# Shaping a minibinder for a DUF2513 protein

The target is a DUF2513 domain-containing protein from Lactobacillaceae. The site of interest lies on helices near its C-terminus, where hydrophobic side chains mix with serines and charged residues.

Target sequence: MKLNPDCIRDILLAVEDTSSYGKIISSFELYKSKSLSNYSENEILYHVRQLAWSKMLEQTDFYLDNSFSILDLSPQGHEFLNNIRSDDNWNKTKEFSGKLGSFAISTLQSVASSVMSISIQKYLGL

Starting minibinder, 65 residues: DREAEYYIRALRDNGVTEREVRKLARYVETGRLLQAAILAVILDYLYDTPITREAAEFFARLAAQ

Co-folded model of the target and the binder:
């Protein structure tokens, strides 16, 4: 399955929105989420695995019945989401990653960090 | 890399600022090829010229090797 960058951002937003102190997020909560309703369970599971492997999620467990649990976003996951939350920054991140030929999470992360840095520099007049 | 030096010089000669050109050159010199490619793509987005397009394509290929 190819990486879908919009699915990646939508999962990060859904985890942030669903998380509460000390409570584990179940896969069933994400599968029933309105914000993820356009993605199949297989697409959600695939991208949750990718995010977990990239260390964007905290304490992720995967089970044989295609269920999983997540405690929260990791510190790195919060930072990445902060850089891609803005639709303007996200659209530039996708465009530039596409020109680089990769939607790997590491590429999205590096491009998003650079896009955020440039946006701040332009705002400050630097 | 002679092609990288060509594009850095061509960008300077075609109106890209000295600050941006020096940053690109430093990324190439230090082997940070993904960062060089990201910067070249951003420069092409900002300037939108034939030379910035060619440079972005070159540095993207270089980083992919």
């Amino acid at each position: 399955m190819k990486l879908n960058p919009d699915c990646i951002r939508d999962i990060l937003l859904a985890v942030e929105d669903t998380s509460s102190y000390g409570k584990i997020i179940s896969s069933f909560e994400l599968y029933k989420s309105k914000s993820l309703s356009n993605y199949s369970e297989n697409e959600i599971l695939y991208h949750v695995r990718q995010l977990a492997w990239s260390k964007m999620l905290e304490q992720t467990d995967f089970y044989l019945d295609n269920s999983f649990s997540i405690l929260d976003l990791s510190p790195q996951g919060h930072e990445f989401l902060n850089n891609i939350r803005s639709d303007d920054n996200w659209n530039k991140t996708k465009e530039f990653s596409g020109k680089l030929g990769s939607f790997a999470i590491s590429t999205l992360q590096s491009v998003a960090s650079s896009v955020m840095s440039i946006s701040i520099q332009k705002y400050l007049g630097l | 890399d002679r092609e990288a030096e060509y594009y850095i010089r061509a960008l300077r000669d075609n109106g890209v600022t000295e600050r941006e050109v020096r940053k690109l050159a430093r990324y190439v010199e230090t082997g940070r090829l993904l960062q060089a490619a990201i910067l070249a793509v951003i420069l092409d987005y900002l300037y939108d010229t034939p030379i910035t397009r060619e440079a972005a394509e070159f540095f993207a290929r270089l980083a992919a090797q």

All structures and effects described here come from computation, and none was measured in an experiment. Each round makes substitutions in the template, meaning the best binder so far. The first template is the starting design, which has no reliably predicted position on the target.

## Along the binder's third helix

Round 1 combines Ala37→Leu in helix 3 with Ala60→Met in helix 4, and the variant underperforms in silico. Both replace a methyl group with a larger hydrophobic side chain, which needs room to pack. Without a dependable model of either complex, crowding is only a possibility.

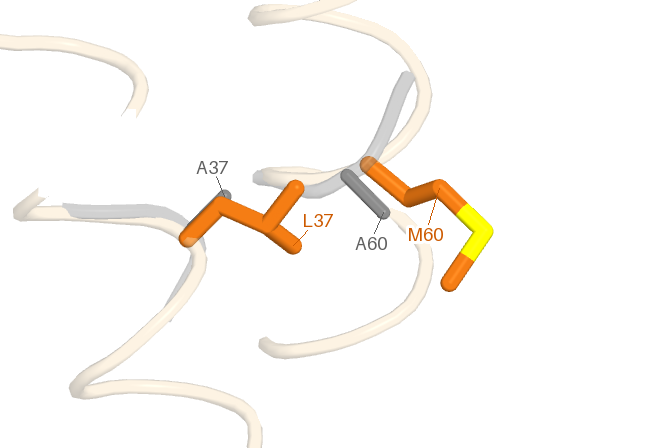
Ala37→Leu and Ala60→Met, with the old binder overlaid on the new pose; old side chains are gray, new ones orange, and target residues, blue elsewhere, are too distant to appear. The close-ups each come from a single predicted structure, whose polar contacts are dashed; only those that persist from model to model count as bonds in the text.

Round 2 makes Ile38→Asn and Ile42→Val, a pair predicted to be harmful. These positions lie a turn apart, so making one polar and shortening the other erodes a hydrophobic stripe. That may be the cost, although no contacts can be assigned.

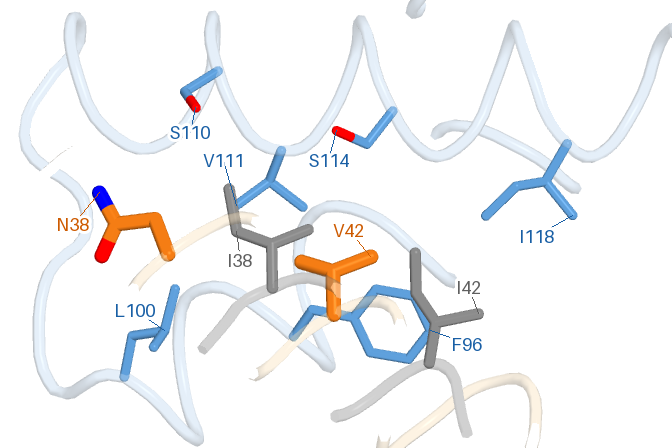
Ile38→Asn and Ile42→Val beside target Phe96, Leu100, Ser110, Val111, Ser114 and Ile118.

In round 3, Ile42→Tyr with Tyr45→Leu is predicted to destabilize the complex. In effect, the aromatic ring and its hydroxyl move one turn along the helix. The binder's placement is too uncertain to say which position suffers.

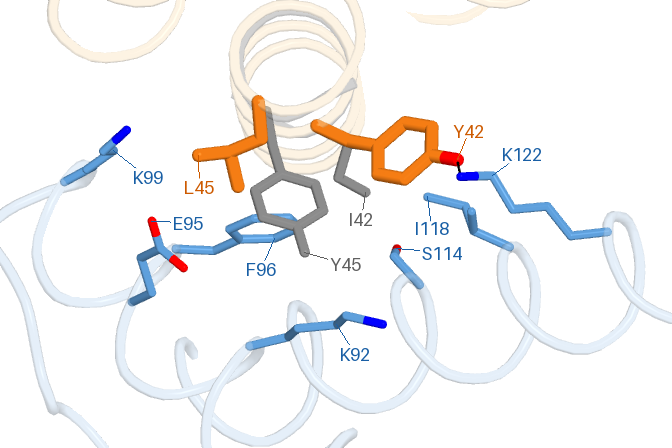
Ile42→Tyr and Tyr45→Leu, with target residues including Lys92, Glu95, Phe96 and Ile118.

Round 4 introduces Asp44→Gln and Tyr45→Arg, and this design is predicted to bind more weakly. The helix loses a negative charge and an aromatic ring while gaining a positive charge, and these effects cannot be separated.

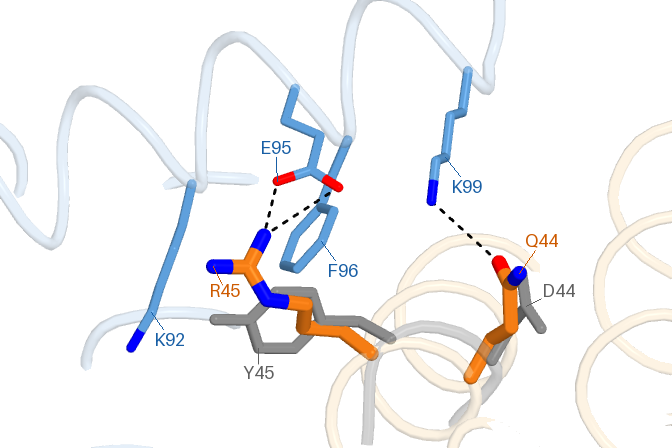
Asp44→Gln and Tyr45→Arg near target Lys92, Glu95, Phe96 and Lys99.

Round 5 tests Ala37→Leu alone, which underperforms in silico. Leucine is therefore unfavorable even without round 1's methionine, suggesting that position 37 has little room.

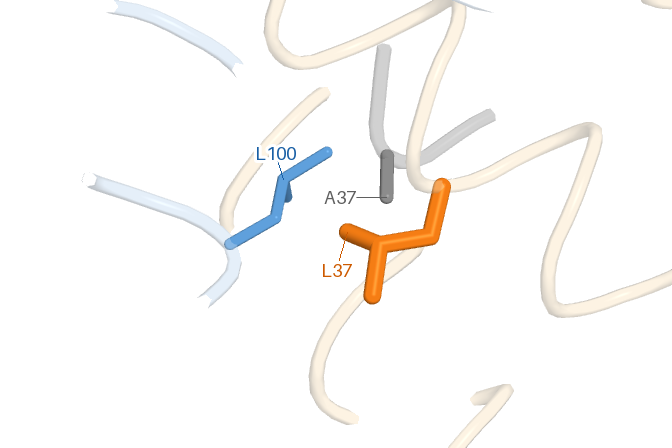
Ala37→Leu next to target Leu100.

Ile38→His, in round 6, is predicted to be damaging. A polar imidazole ring replaces a branched hydrocarbon. No trustworthy contacts explain the result, but together with round 2 it suggests a preference for a hydrophobic residue here.

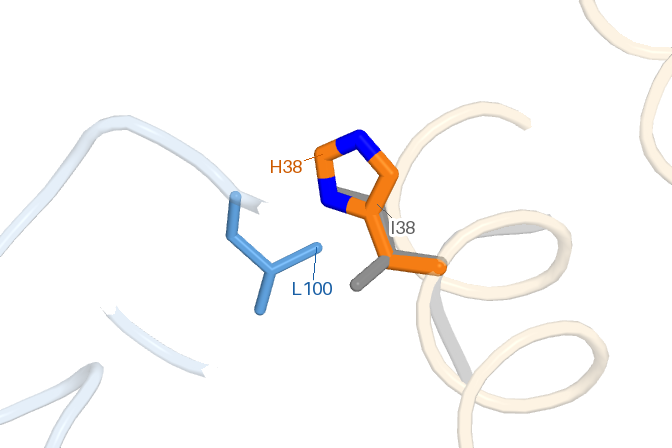
Ile38→His and target Leu100, with the old binder overlaid on the new pose.

Round 7 makes Val41→Arg, and the variant is predicted to bind more weakly. Arginine is long, charged and costly to bury, so it may fit poorly where compact valine could pack.

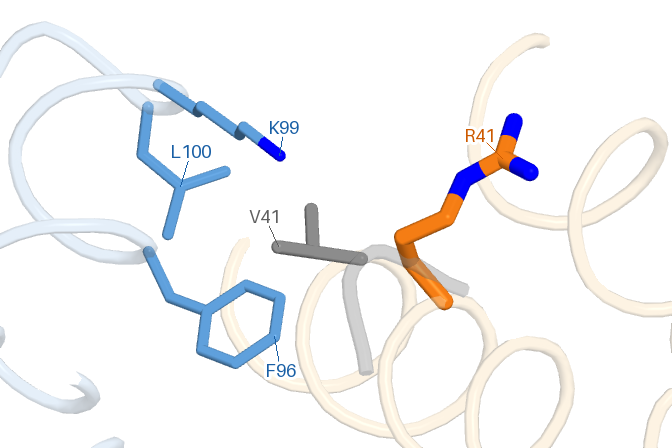
Val41→Arg beside target Phe96, Lys99 and Leu100.

Round 8 pairs Ala37→Phe with Leu46→Tyr, and the combination is predicted to be harmful. Both add aromatic rings to helix 3. The result fits a size limit at position 37, though the tyrosine could also be responsible.

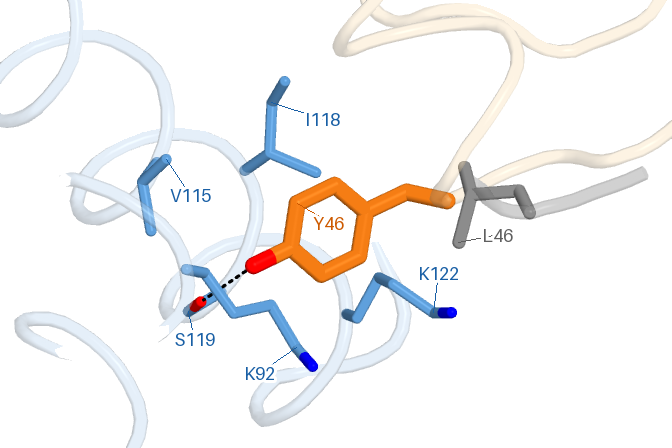
Leu46→Tyr with target Lys92, Val115, Ile118, Ser119 and Lys122.

With Val41→Phe and Ile42→Asn, round 9 underperforms in silico. One side chain grows while its neighbor becomes a polar amide, and either change could disturb hydrophobic packing. The binding geometry is unresolved, and the starting design remains the template.

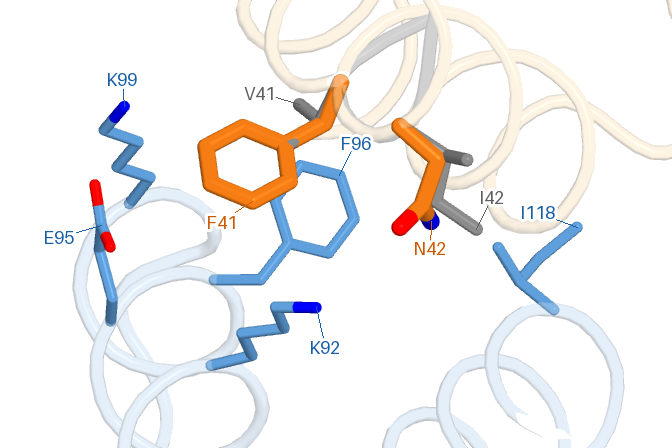
Val41→Phe and Ile42→Asn near target Lys92, Glu95, Phe96, Lys99 and Ile118, with the old binder overlaid on the new pose.

Round 10 tries Ala37→Val, which is predicted to destabilize the complex. Even this modest enlargement is unfavorable. Valine is a poorer helix former than alanine, but helix-friendly leucine also lost, so size is the more consistent inference.

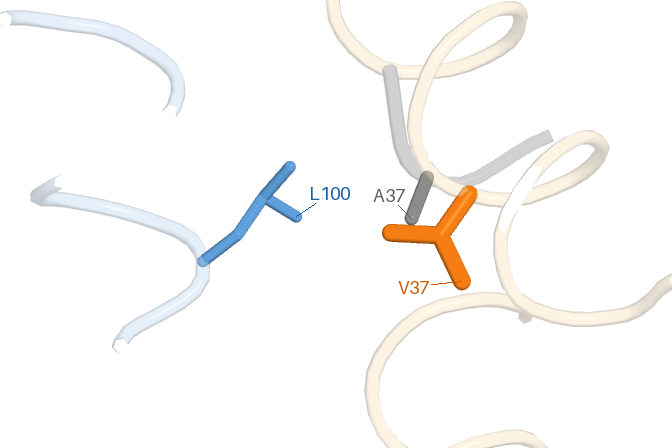
Ala37→Val next to target Leu100.

## The binder's outlying positions and contact face

In round 11, Asp1→Ser is predicted to stabilize the complex greatly, and the variant becomes the template. The binder now has a credible placement, yet Ser1, at its N-terminus, makes no lasting contact with the target. The substitution removes a negative charge, but the contacts do not explain the gain.

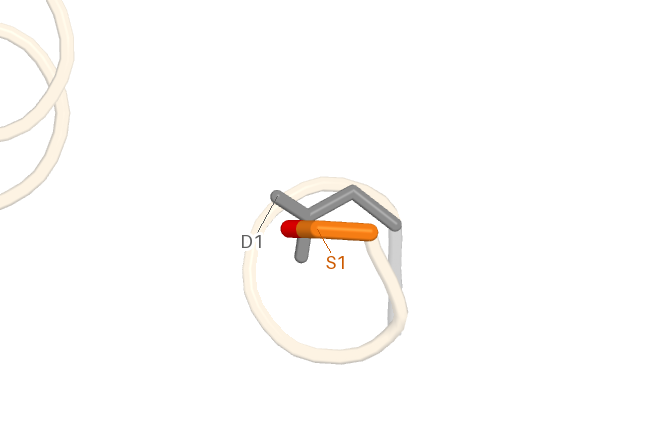
Asp1→Ser, with no target residue near enough to be drawn.

Round 12 combines Thr17→Pro in a loop with Arg19→Tyr in helix 2, and the design is predicted to bind far more weakly. Neither original residue consistently touches the target, yet the variant loses its defined placement. An indirect effect is plausible, since proline restricts the backbone and tyrosine replaces a charge.

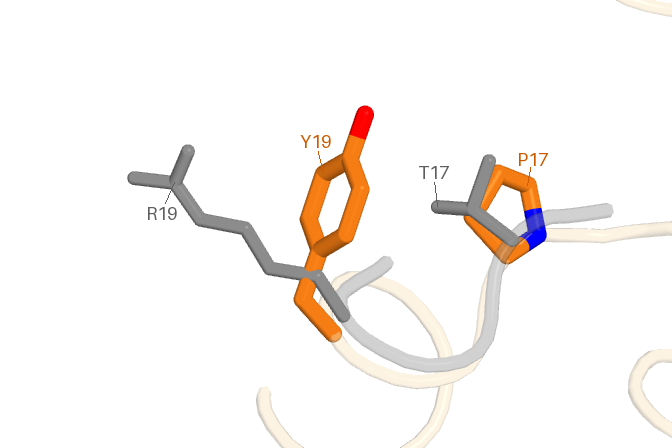
Thr17→Pro and Arg19→Tyr, with no target residue near enough to be drawn.

Round 13 makes Thr17→Pro and Leu46→Val, and it underperforms in silico by a wide margin. In the template, Leu46 on helix 3 only grazes target Lys122, while the variant cannot be placed reliably. So slight a contact hardly accounts for so large a loss.

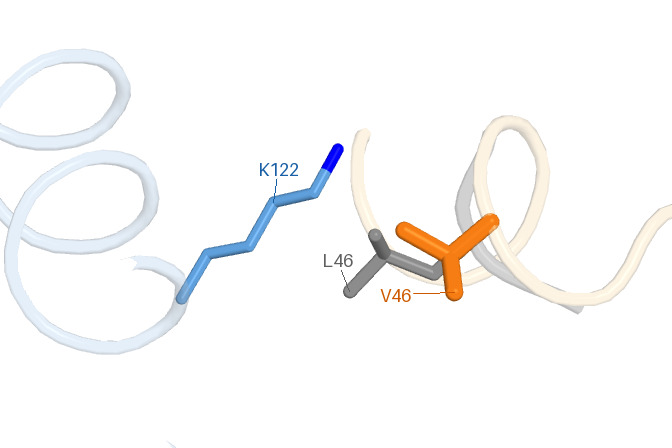
Leu46→Val beside target Lys122.

Leu34→Tyr with Ile42→Thr, in round 14, is predicted to be severely damaging. Leu34 lightly brushes target Leu100 and Ser110, while Ile42 rests against target Phe96, Ser114 and Ile118. After the change, no dependable arrangement remains. Smaller, polar threonine probably suits that largely hydrophobic patch poorly, although the bulkier Tyr34 may contribute.

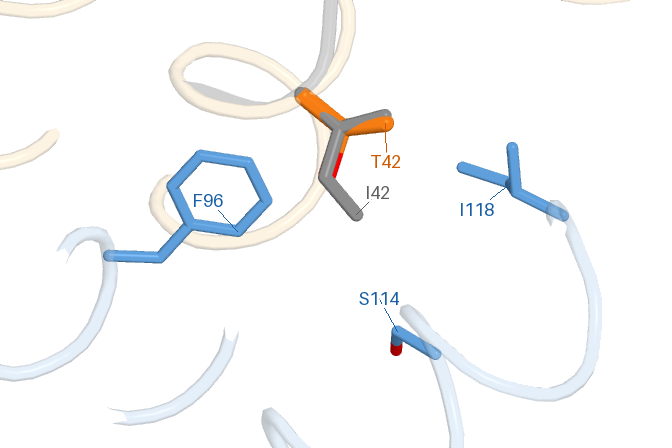
Ile42→Thr with target Phe96, Ser114 and Ile118, the variant overlaid on the template's pose.

Round 15 joins Thr17→Pro to Ala37→Gly, and the design outperforms the template in silico, so both are carried forward. Position 17 still has no persistent target contact, and Gly37 skims target Leu100 as alanine did. Removing the methyl group may let helix 3 settle more comfortably, consistent with the losses for larger residues there. However, glycine is never tested alone, and proline may share the credit.

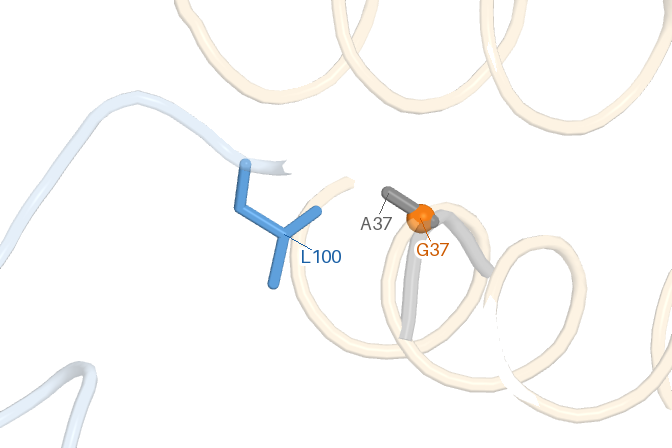
Ala37→Gly next to target Leu100.

## Around the target's Tyr123

Round 16 introduces Leu46→Val and Ala56→Ser, and the variant is predicted to bind much more tightly, becoming the template. Leu46 had no stable target contact in the preceding template, whereas Val46 packs against target Tyr123. Position 56, in helix 4, holds no steady contact before or after. Elsewhere, binder Glu20 gains a hydrogen bond and packing with that tyrosine, and binder Leu34 settles against target Ser110, while binder Ile42 loses its packing with target Ile118.

These changes suggest a shift that engages both the ring and the hydrogen-bonding capacity of the tyrosine. Notice that Pro17 and Val46 were also together in round 13's poor variant. This design differs from it only by Gly37 and Ser56, so a substitution has to be judged in its context.

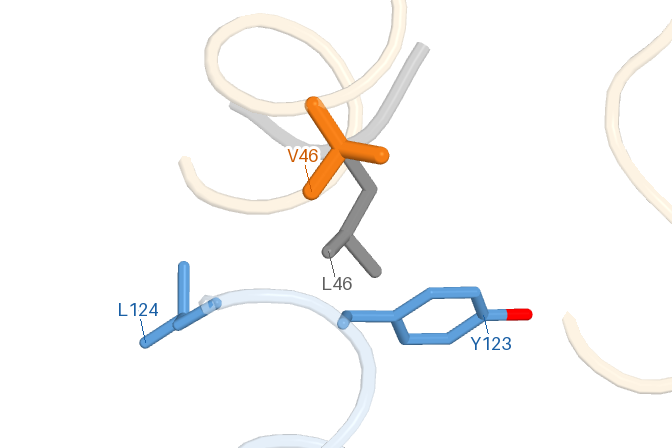
Leu46→Val beside target Tyr123 and Leu124.

In round 17, Arg19→Glu with Tyr47→Ala is predicted to be harmful, and the template stays as it is. Both original residues lightly touch target Tyr123, and neither replacement keeps that contact. Binder Glu20 also loses its hydrogen bond and packing there. A new negative charge beside Glu20, or the missing ring at position 47, may unsettle this cluster.

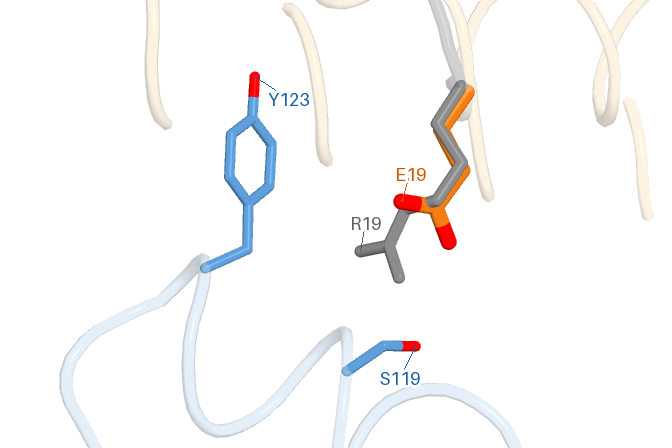
Arg19→Glu with target Ser119 and Tyr123.

## The interface as a whole

The best design is that of round 16, which far outperforms the start in silico. It carries Asp1→Ser, Thr17→Pro, Ala37→Gly, Leu46→Val and Ala56→Ser.

Its sequence: SREAEYYIRALRDNGVPEREVRKLARYVETGRLLQAGILAVILDYVYDTPITREASEFFARLAAQ

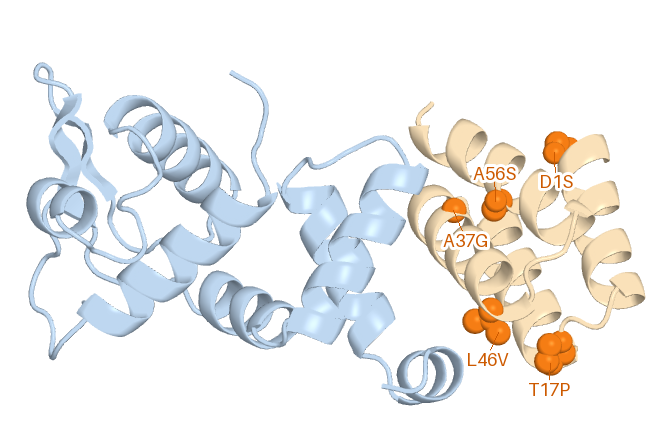
The final complex, with the target pale blue, the binder pale orange and side chains that differ from the start as orange spheres.

The predictions favor a binder whose third helix presents a stripe of branched hydrophobic side chains. Ile38 meets target Ser110 and Val111, Val41 lies against target Phe96, Lys99 and Leu100, and Ile42 contacts target Phe96 and Ile120. Binder Tyr45 extends the stripe, packing against target Lys92, Glu95, Phe96 and Leu124 and hydrogen-bonding to that lysine. Alongside, binder Leu34 rests on target Ser110, binder Gln35 hydrogen-bonds to target Ser114, and the binder's small Ala60 meets target Leu100.

They also favor engaging target Tyr123 with a compact hydrophobic residue at binder position 46 and a hydrogen-bond partner at position 20, at least when Gly37 and Ser56 are present. Position 37 is best kept very small, and serine is preferred to aspartate at position 1. The predictions argue against bulk at 37, histidine at 38 and arginine at 41. With less certainty, because the substitutions came in pairs, they discourage polar residues at 42, replacing Tyr45, and disturbing Arg19 and Tyr47 around the target's Tyr123.